Q: The target is a CinA family protein from Cytophagales: MFTSHTFTGCSSILWPSISAYFRGSVIAYDNDIKESLLGVNAETLAQHGAVSEITVREMAEGARARLGCDVALATSGIAGPGGGTPLKPVGTICIACATPAGTVSRQINIDRGRQTNIEYTAQAVLILLWQQLAGHQEAELLKV

The starting nanobody is: EVQLVESGGGLVQAGGSLRLSCVASGIDVEYSILAWYRQPPGNERDWVATIALRFKDYADSVKGRFTVSRDNAKNTLYLQMNSLEPEDTATYYCWDFFNDIWGQGTLVTVSS

Structure prediction before any mutation:
Amino acid sequence: MFTSHTFTGCSSILWPSISAYFRGSVIAYDNDIKESLLGVNAETLAQHGAVSEITVREMAEGARARLGCDVALATSGIAGPGGGTPLKPVGTICIACATPAGTVSRQINIDRGRQTNIEYTAQAVLILLWQQLAGHQEAELLKV
Amino acid sequence: EVQLVESGGGLVQAGGSLRLSCVASGIDVEYSILAWYRQPPGNERDWVATIALRFKDYADSVKGRFTVSRDNAKNTLYLQMNSLEPEDTATYYCWDFFNDIWGQGTLVTVSS
Repeated sequence: MFTSHTFTGCSSILWPSISAYFRGSVIAYDNDIKESLLGVNAETLAQHGAVSEITVREMAEGARARLGCDVALATSGIAGPGGGTPLKPVGTICIACATPAGTVSRQINIDRGRQTNIEYTAQAVLILLWQQLAGHQEAELLKV
Repeated sequence: EVQLVESGGGLVQAGGSLRLSCVASGIDVEYSILAWYRQPPGNERDWVATIALRFKDYADSVKGRFTVSRDNAKNTLYLQMNSLEPEDTATYYCWDFFNDIWGQGTLVTVSS
């Protein structure tokens, strides 16, 4: 039974349309897949583990570069019911959003059960994306 | 820069209703994950409810009695509290998930 989850999505998004053209996604549960498909550094995985901000930043950046998209999202977390440690308990969730302007990330700690933790993860990474897109739209409006 | 300001607390009789408000600035409540917590006198802060873009979630102790909602035009989070009981007496806080920012709290006292 998998007690953790990862997701990497990649999209091309053009203003003024919020609707994104989705180019693809990678489900990379194994570290070997994170390395081979997303270009995550083996040292990052050894030093920080699969559930860390630095790992999800590299996943998002790797997806963006290798799939050729404008934005990429990555998540990695411990949804439960097991799989937690004292340093990374169940409900440890890391998210990242990579854009041409750079990469932002967050660690989120919340445990409301496996399904709910997955829902929180999905909502959180989409909100992170929206915040980056809204910031860019606002900046362009001020320039015009 | 992110600020959350709760209001609407007060004294209410058991069985009554009260609506709390949390006015946000520096964030957009429509595209946030926001929660209500409460701290009963002399106790730890307890989770009450969460609202996100596509879901709401409630503590078992308040399901069916409390409703979390938002008004995007006013950038305000609400907690509608019905069928109040003395054990609902607490200071109620709103919380911004991404920024880990708390409001100052608003006191709710439910008399028997």

A: All structures and binding effects here are model predictions, and experiments might show something different.

Q: Numbering each chain sequentially, what does F98Y in the binder's CDR3 do?

A: It is predicted to impair binding. Phe98 rests against the target's Ile95, Arg106, Ala124, Ile127 and Leu128. An added hydroxyl may suit this largely nonpolar pocket poorly, but the mutant cannot be placed reliably, so its contacts are unknown.

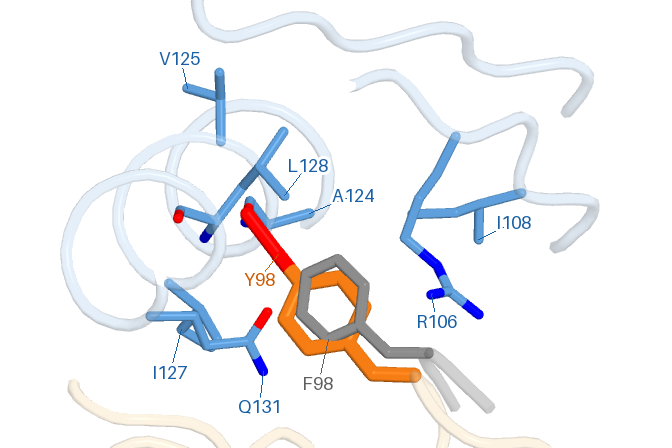
F98Y near target Arg106, Ala124 and Leu128, with the old side chain gray, the new one orange and target residues blue. Throughout, dashed lines are the polar contacts of just the one model drawn; the text follows the consensus of the predictions, so the two can differ.

Q: What about F97S, next door?

A: This mutation is predicted to improve binding, and the mutant becomes the parent. Phe97 lay against target Ile108 and Ile110, which serine only grazes. Binder Leu53 gains target Trp130, while binder Phe55 loses Gln123. These contacts do not clearly explain the gain.

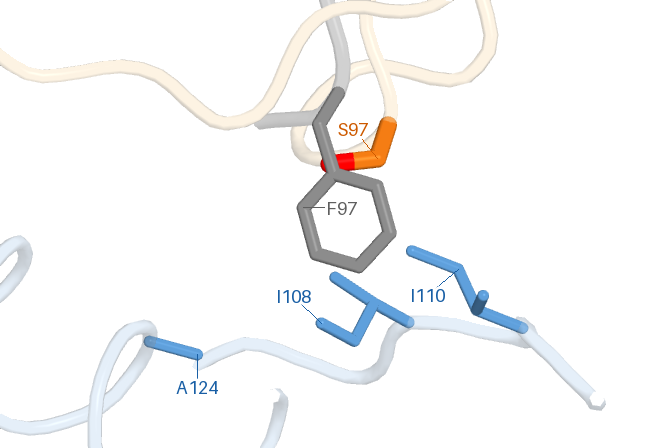
F97S beside target Ile108, Ile110 and Ala124.

Q: And A52L in CDR2?

A: Leucine is predicted to impair binding. Binder Ala52 sits by Gln123 on a target helix, possibly with little room for more bulk. The mutant's position is too uncertain to confirm that.

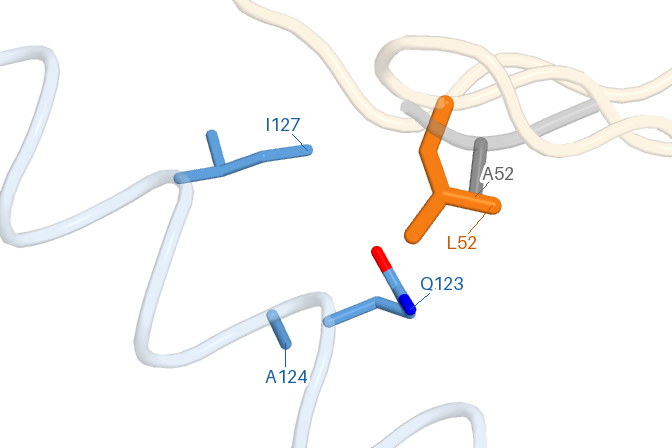
A52L with target Gln123, Ala124 and Ile127.

Q: How does I33M in CDR1 fare?

A: It is predicted to improve binding greatly and is carried forward. Ile33 touched target Ala124 and Ile127, whereas methionine meets Tyr120, Gln123 and Ala124. Its longer, unbranched chain probably follows the helix surface better. Binder Tyr31 also reaches target Ala134, and binder Phe55 recovers Gln123.

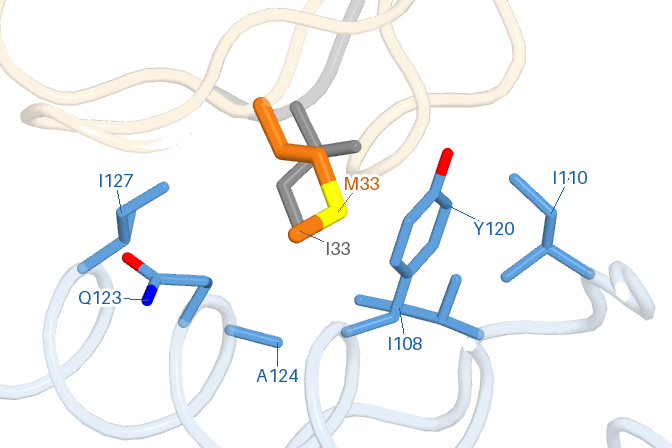
I33M among target Tyr120, Gln123, Ala124 and Ile127.

Q: What happens with F98E?

A: Binding is predicted to be severely impaired. In this parent, Phe98 also touches target Ile108 and Gln131. Glutamate forms a salt bridge with Arg106 and a hydrogen bond with Gln131, but gives up the pocket's nonpolar residues. Those polar links apparently cannot replace a buried ring.

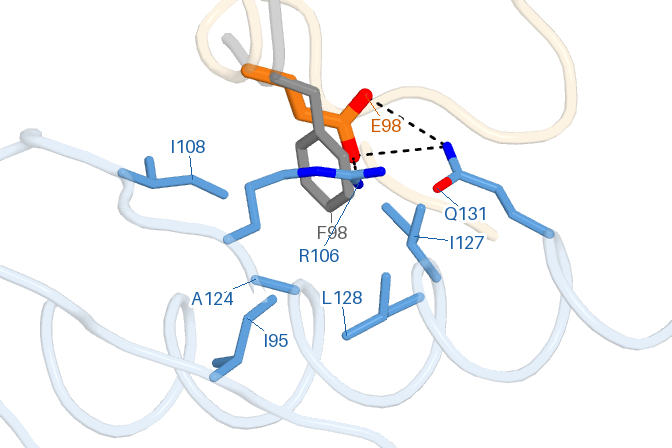
F98E with target Ile95, Arg106, Leu128 and Gln131.

Q: And A52Y?

A: Tyrosine is predicted to impair binding sharply. The parent's Ala52 only brushes target Gln123 and Ile127, and no dependable arrangement emerges for the mutant. As with leucine, crowding against the helix is a plausible cause.

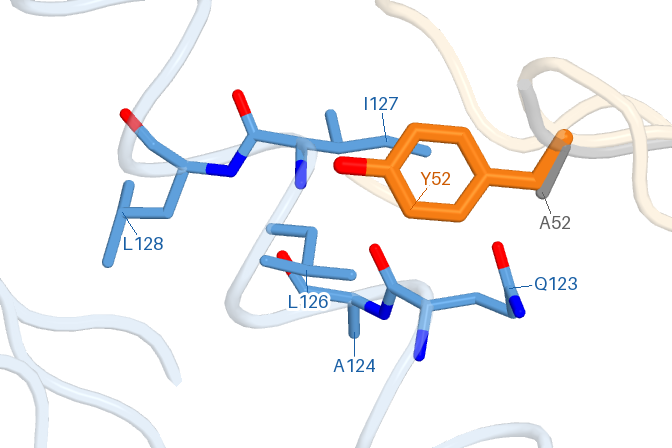
A52Y laid onto the parent's pose, near target Gln123, Ala124 and Ile127.

Q: What if L53R in CDR2 is combined with F98Y?

A: Together they are predicted to impair binding greatly. Leu53 covered target Leu126, Ile127 and Trp130, but arginine keeps only Ile127. Tyr98 retains the pocket contacts and adds a hydrogen bond to the backbone of target Ala124. Elsewhere, binder Asp57 gains target Tyr120 and binder Met33 loses Gln123. Reduced nonpolar contact at 53 may matter, though F98Y was unfavorable alone on an earlier parent, so either could contribute.

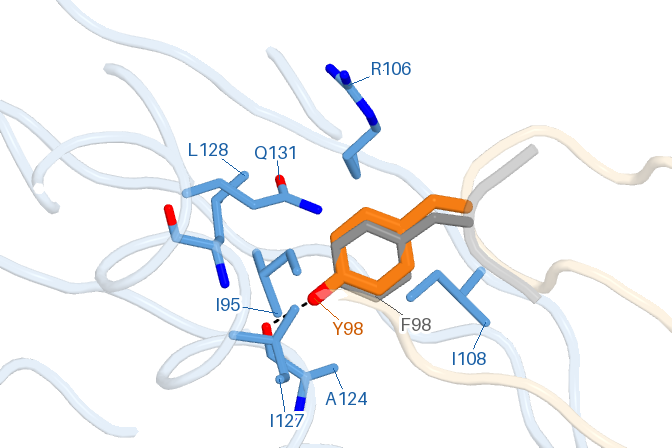
F98Y surrounded by target Ile95, Arg106, Ala124 and Leu128.

Q: How about S97D with F98L?

A: The pair is predicted to impair binding. Ser97 skimmed target Ile108; Asp97 instead hydrogen bonds to Tyr120, while binder Thr50 loses its own bond to that residue. Leu98 keeps only Arg106 of the target pocket. An underfilled pocket is a reasonable explanation, but neither mutation is isolated.

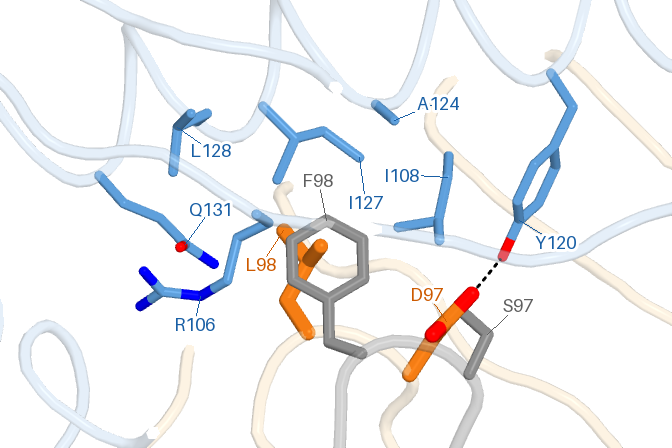
S97D and F98L with target Arg106, Ile108 and Tyr120.

Q: What do S97Y and D100K do in CDR3?

A: They are predicted to improve binding substantially, and both enter the parent. Tyr97 lies against Ile108 and Ile110 on a target strand that serine hardly reached. Asp100 had no stable contact, and Lys100 just brushes target Gln107 and Asn109.

Binder Met33 trades target Gln123 for Ile108, framework Trp47 gains target Ile110, and binder Asp57 forms a salt bridge with target Arg112. Better strand coverage and the charge reversal may both help, but their shares cannot be separated here.

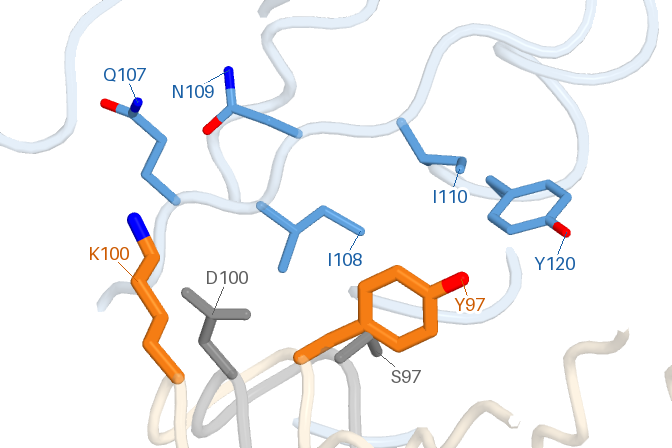
S97Y and D100K alongside target Gln107, Ile108, Asn109 and Ile110.

Q: What about T50N in CDR2 together with Y97S?

A: This mutant is predicted to have greatly impaired binding. Asn50 still touches target Tyr120 but lacks threonine's hydrogen bond to it. Ser97 leaves target Ile110 and scarcely reaches Ile108. Binder Trp47 also loses Ile110, and a backbone hydrogen bond between binder Tyr58 and target Arg112 disappears. Both mutations could be costly.

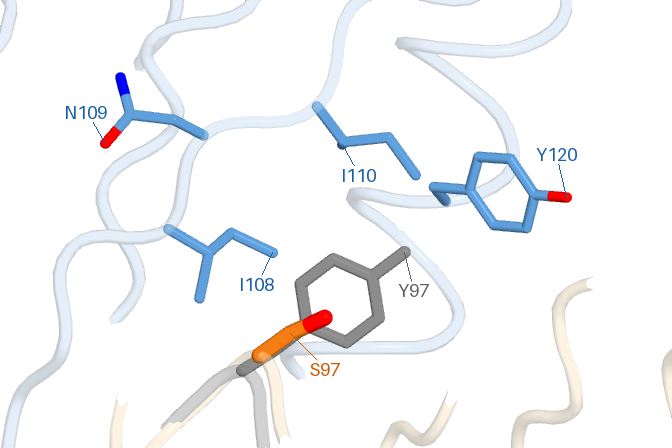
Y97S near target Ile108, Ile110 and Tyr120.

Q: And S32N in CDR1 with Y97E?

A: The prediction is impaired binding. Ser32 was at the edge of target Ile127 and Gln131, and Asn32 hydrogen bonds to Gln131. Glu97 keeps tyrosine's partners, Ile108 and Ile110, and bonds to the backbone of target Asn109. However, target Arg112 loses its links to binder Asp57 and Tyr58 while bonding to binder Tyr37, and binder Trp47 leaves Ile110. Those losses may outweigh the new hydrogen bonds.

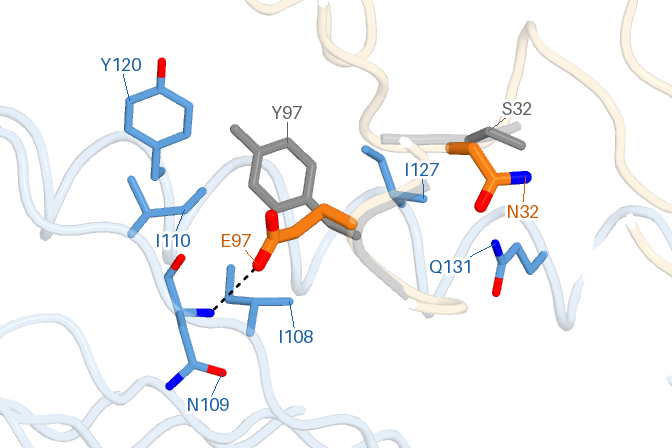
S32N and Y97E with target Ile108, Asn109, Ile110 and Gln131.

Q: What does K100N do alone?

A: It is predicted to impair binding. Lysine's light contact with target Gln107 and Asn109 vanishes. Binder Ala52 gains target Ile127, but binder Met33, Trp47 and Tyr58 lose their links to Ile108, Ile110 and Arg112, respectively. Lysine's length or charge may therefore help indirectly, by influencing how the binder sits.

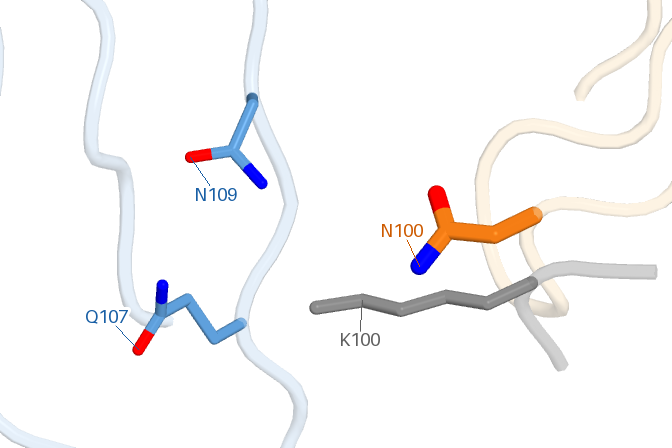
K100N beside target Gln107 and Asn109.

Q: And M33I together with K100N?

A: These are predicted to impair binding heavily. Ile33 touches target Ala124 and Ile127, losing methionine's reach to Ile108 and Tyr120, and Asn100 again finds no lasting partner. Binder Thr50 loses its hydrogen bond and binder Asp57 its salt bridge. Since K100N alone costs less, removing methionine probably adds to the damage.

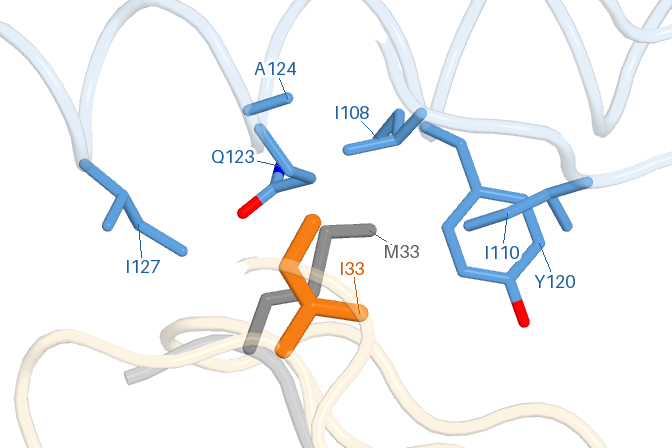
M33I among target Ile108, Tyr120, Ala124 and Ile127.

Q: How does D57V in CDR2 turn out?

A: Valine is predicted to impair binding greatly. Asp57 pairs with target Arg112 and both touches and hydrogen bonds to Tyr120. Valine rests against target Thr116 and Tyr120 but can make neither polar interaction, and binder Tyr58 loses its bond to Arg112 too. This patch appears to favor a carboxylate.

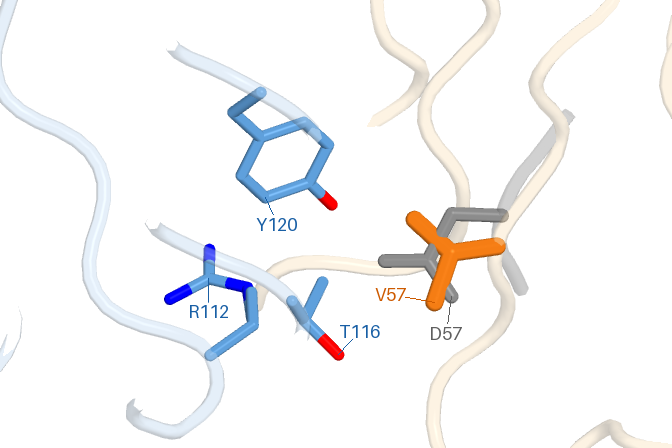
D57V with target Arg112, Thr116 and Tyr120.

Q: What about its neighbor, Y58W?

A: Predicted binding is essentially unchanged, so the parent stays. Both residues make the backbone hydrogen bond with target Arg112, which suggests that the choice of ring matters little.

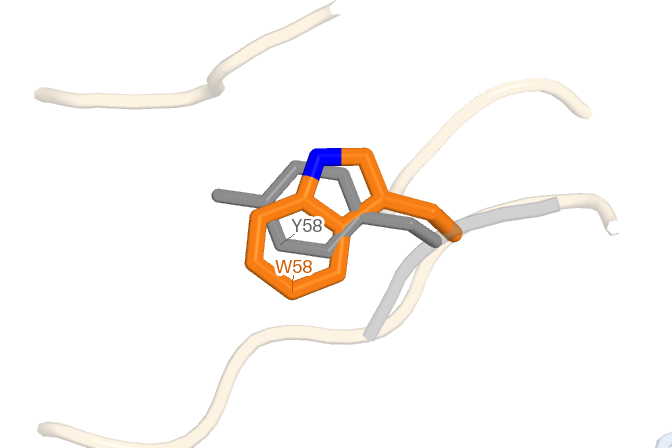
Y58W, with no target residue close enough to be drawn.

Q: And F98W?

A: Tryptophan is predicted to impair binding severely. It touches the same target residues as Phe98 and adds a hydrogen bond to Gln131, while binder Met33 shifts from target Ile108 to Gln123. The contacts do not explain so large a loss, although the bigger ring may strain the fit.

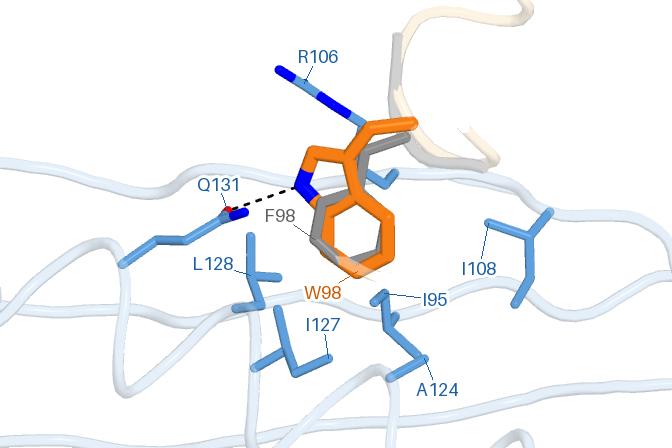
F98W surrounded by target Ile95, Arg106, Ile108, Leu128 and Gln131.

Q: Which design is best overall?

A: The one carrying I33M, F97Y and D100K relative to the start. Together these are predicted to improve binding greatly, and the interface is modelled with confidence.

Its sequence is: EVQLVESGGGLVQAGGSLRLSCVASGIDVEYSMLAWYRQPPGNERDWVATIALRFKDYADSVKGRFTVSRDNAKNTLYLQMNSLEPEDTATYYCWDYFNKIWGQGTLVTVSS

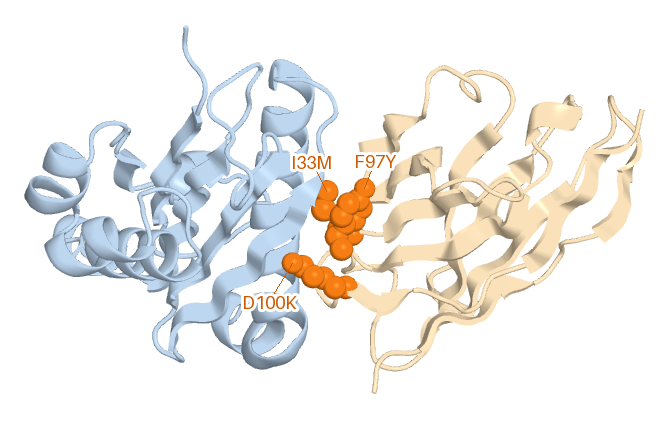
The whole final complex, with the target pale blue, the binder pale orange and the side chains changed by I33M, F97Y and D100K as orange spheres.

Q: What does this target want from a binder?

A: The predictions favor phenylalanine at binder position 98, in the pocket between the target's strands and helix, and flexible methionine at 33, spanning target Ile108, Tyr120 and Ala124. They favor aspartate at 57 for target Arg112 and Tyr120, probably supported by binder Thr50. Tyrosine at 97, over target Ile108 and Ile110, does well alongside lysine at 100, although serine beats phenylalanine there in the starting design, so a ring alone is no guarantee.

The predictions disfavor bulk at binder position 52, losing the carboxylate at 57, and charged, hydroxylated or larger replacements for Phe98. Extra hydrogen bonds repeatedly accompany poorer predicted binding, so preserving the nonpolar fit and the existing links to target Arg112 and Tyr120 appears to matter more than adding new ones.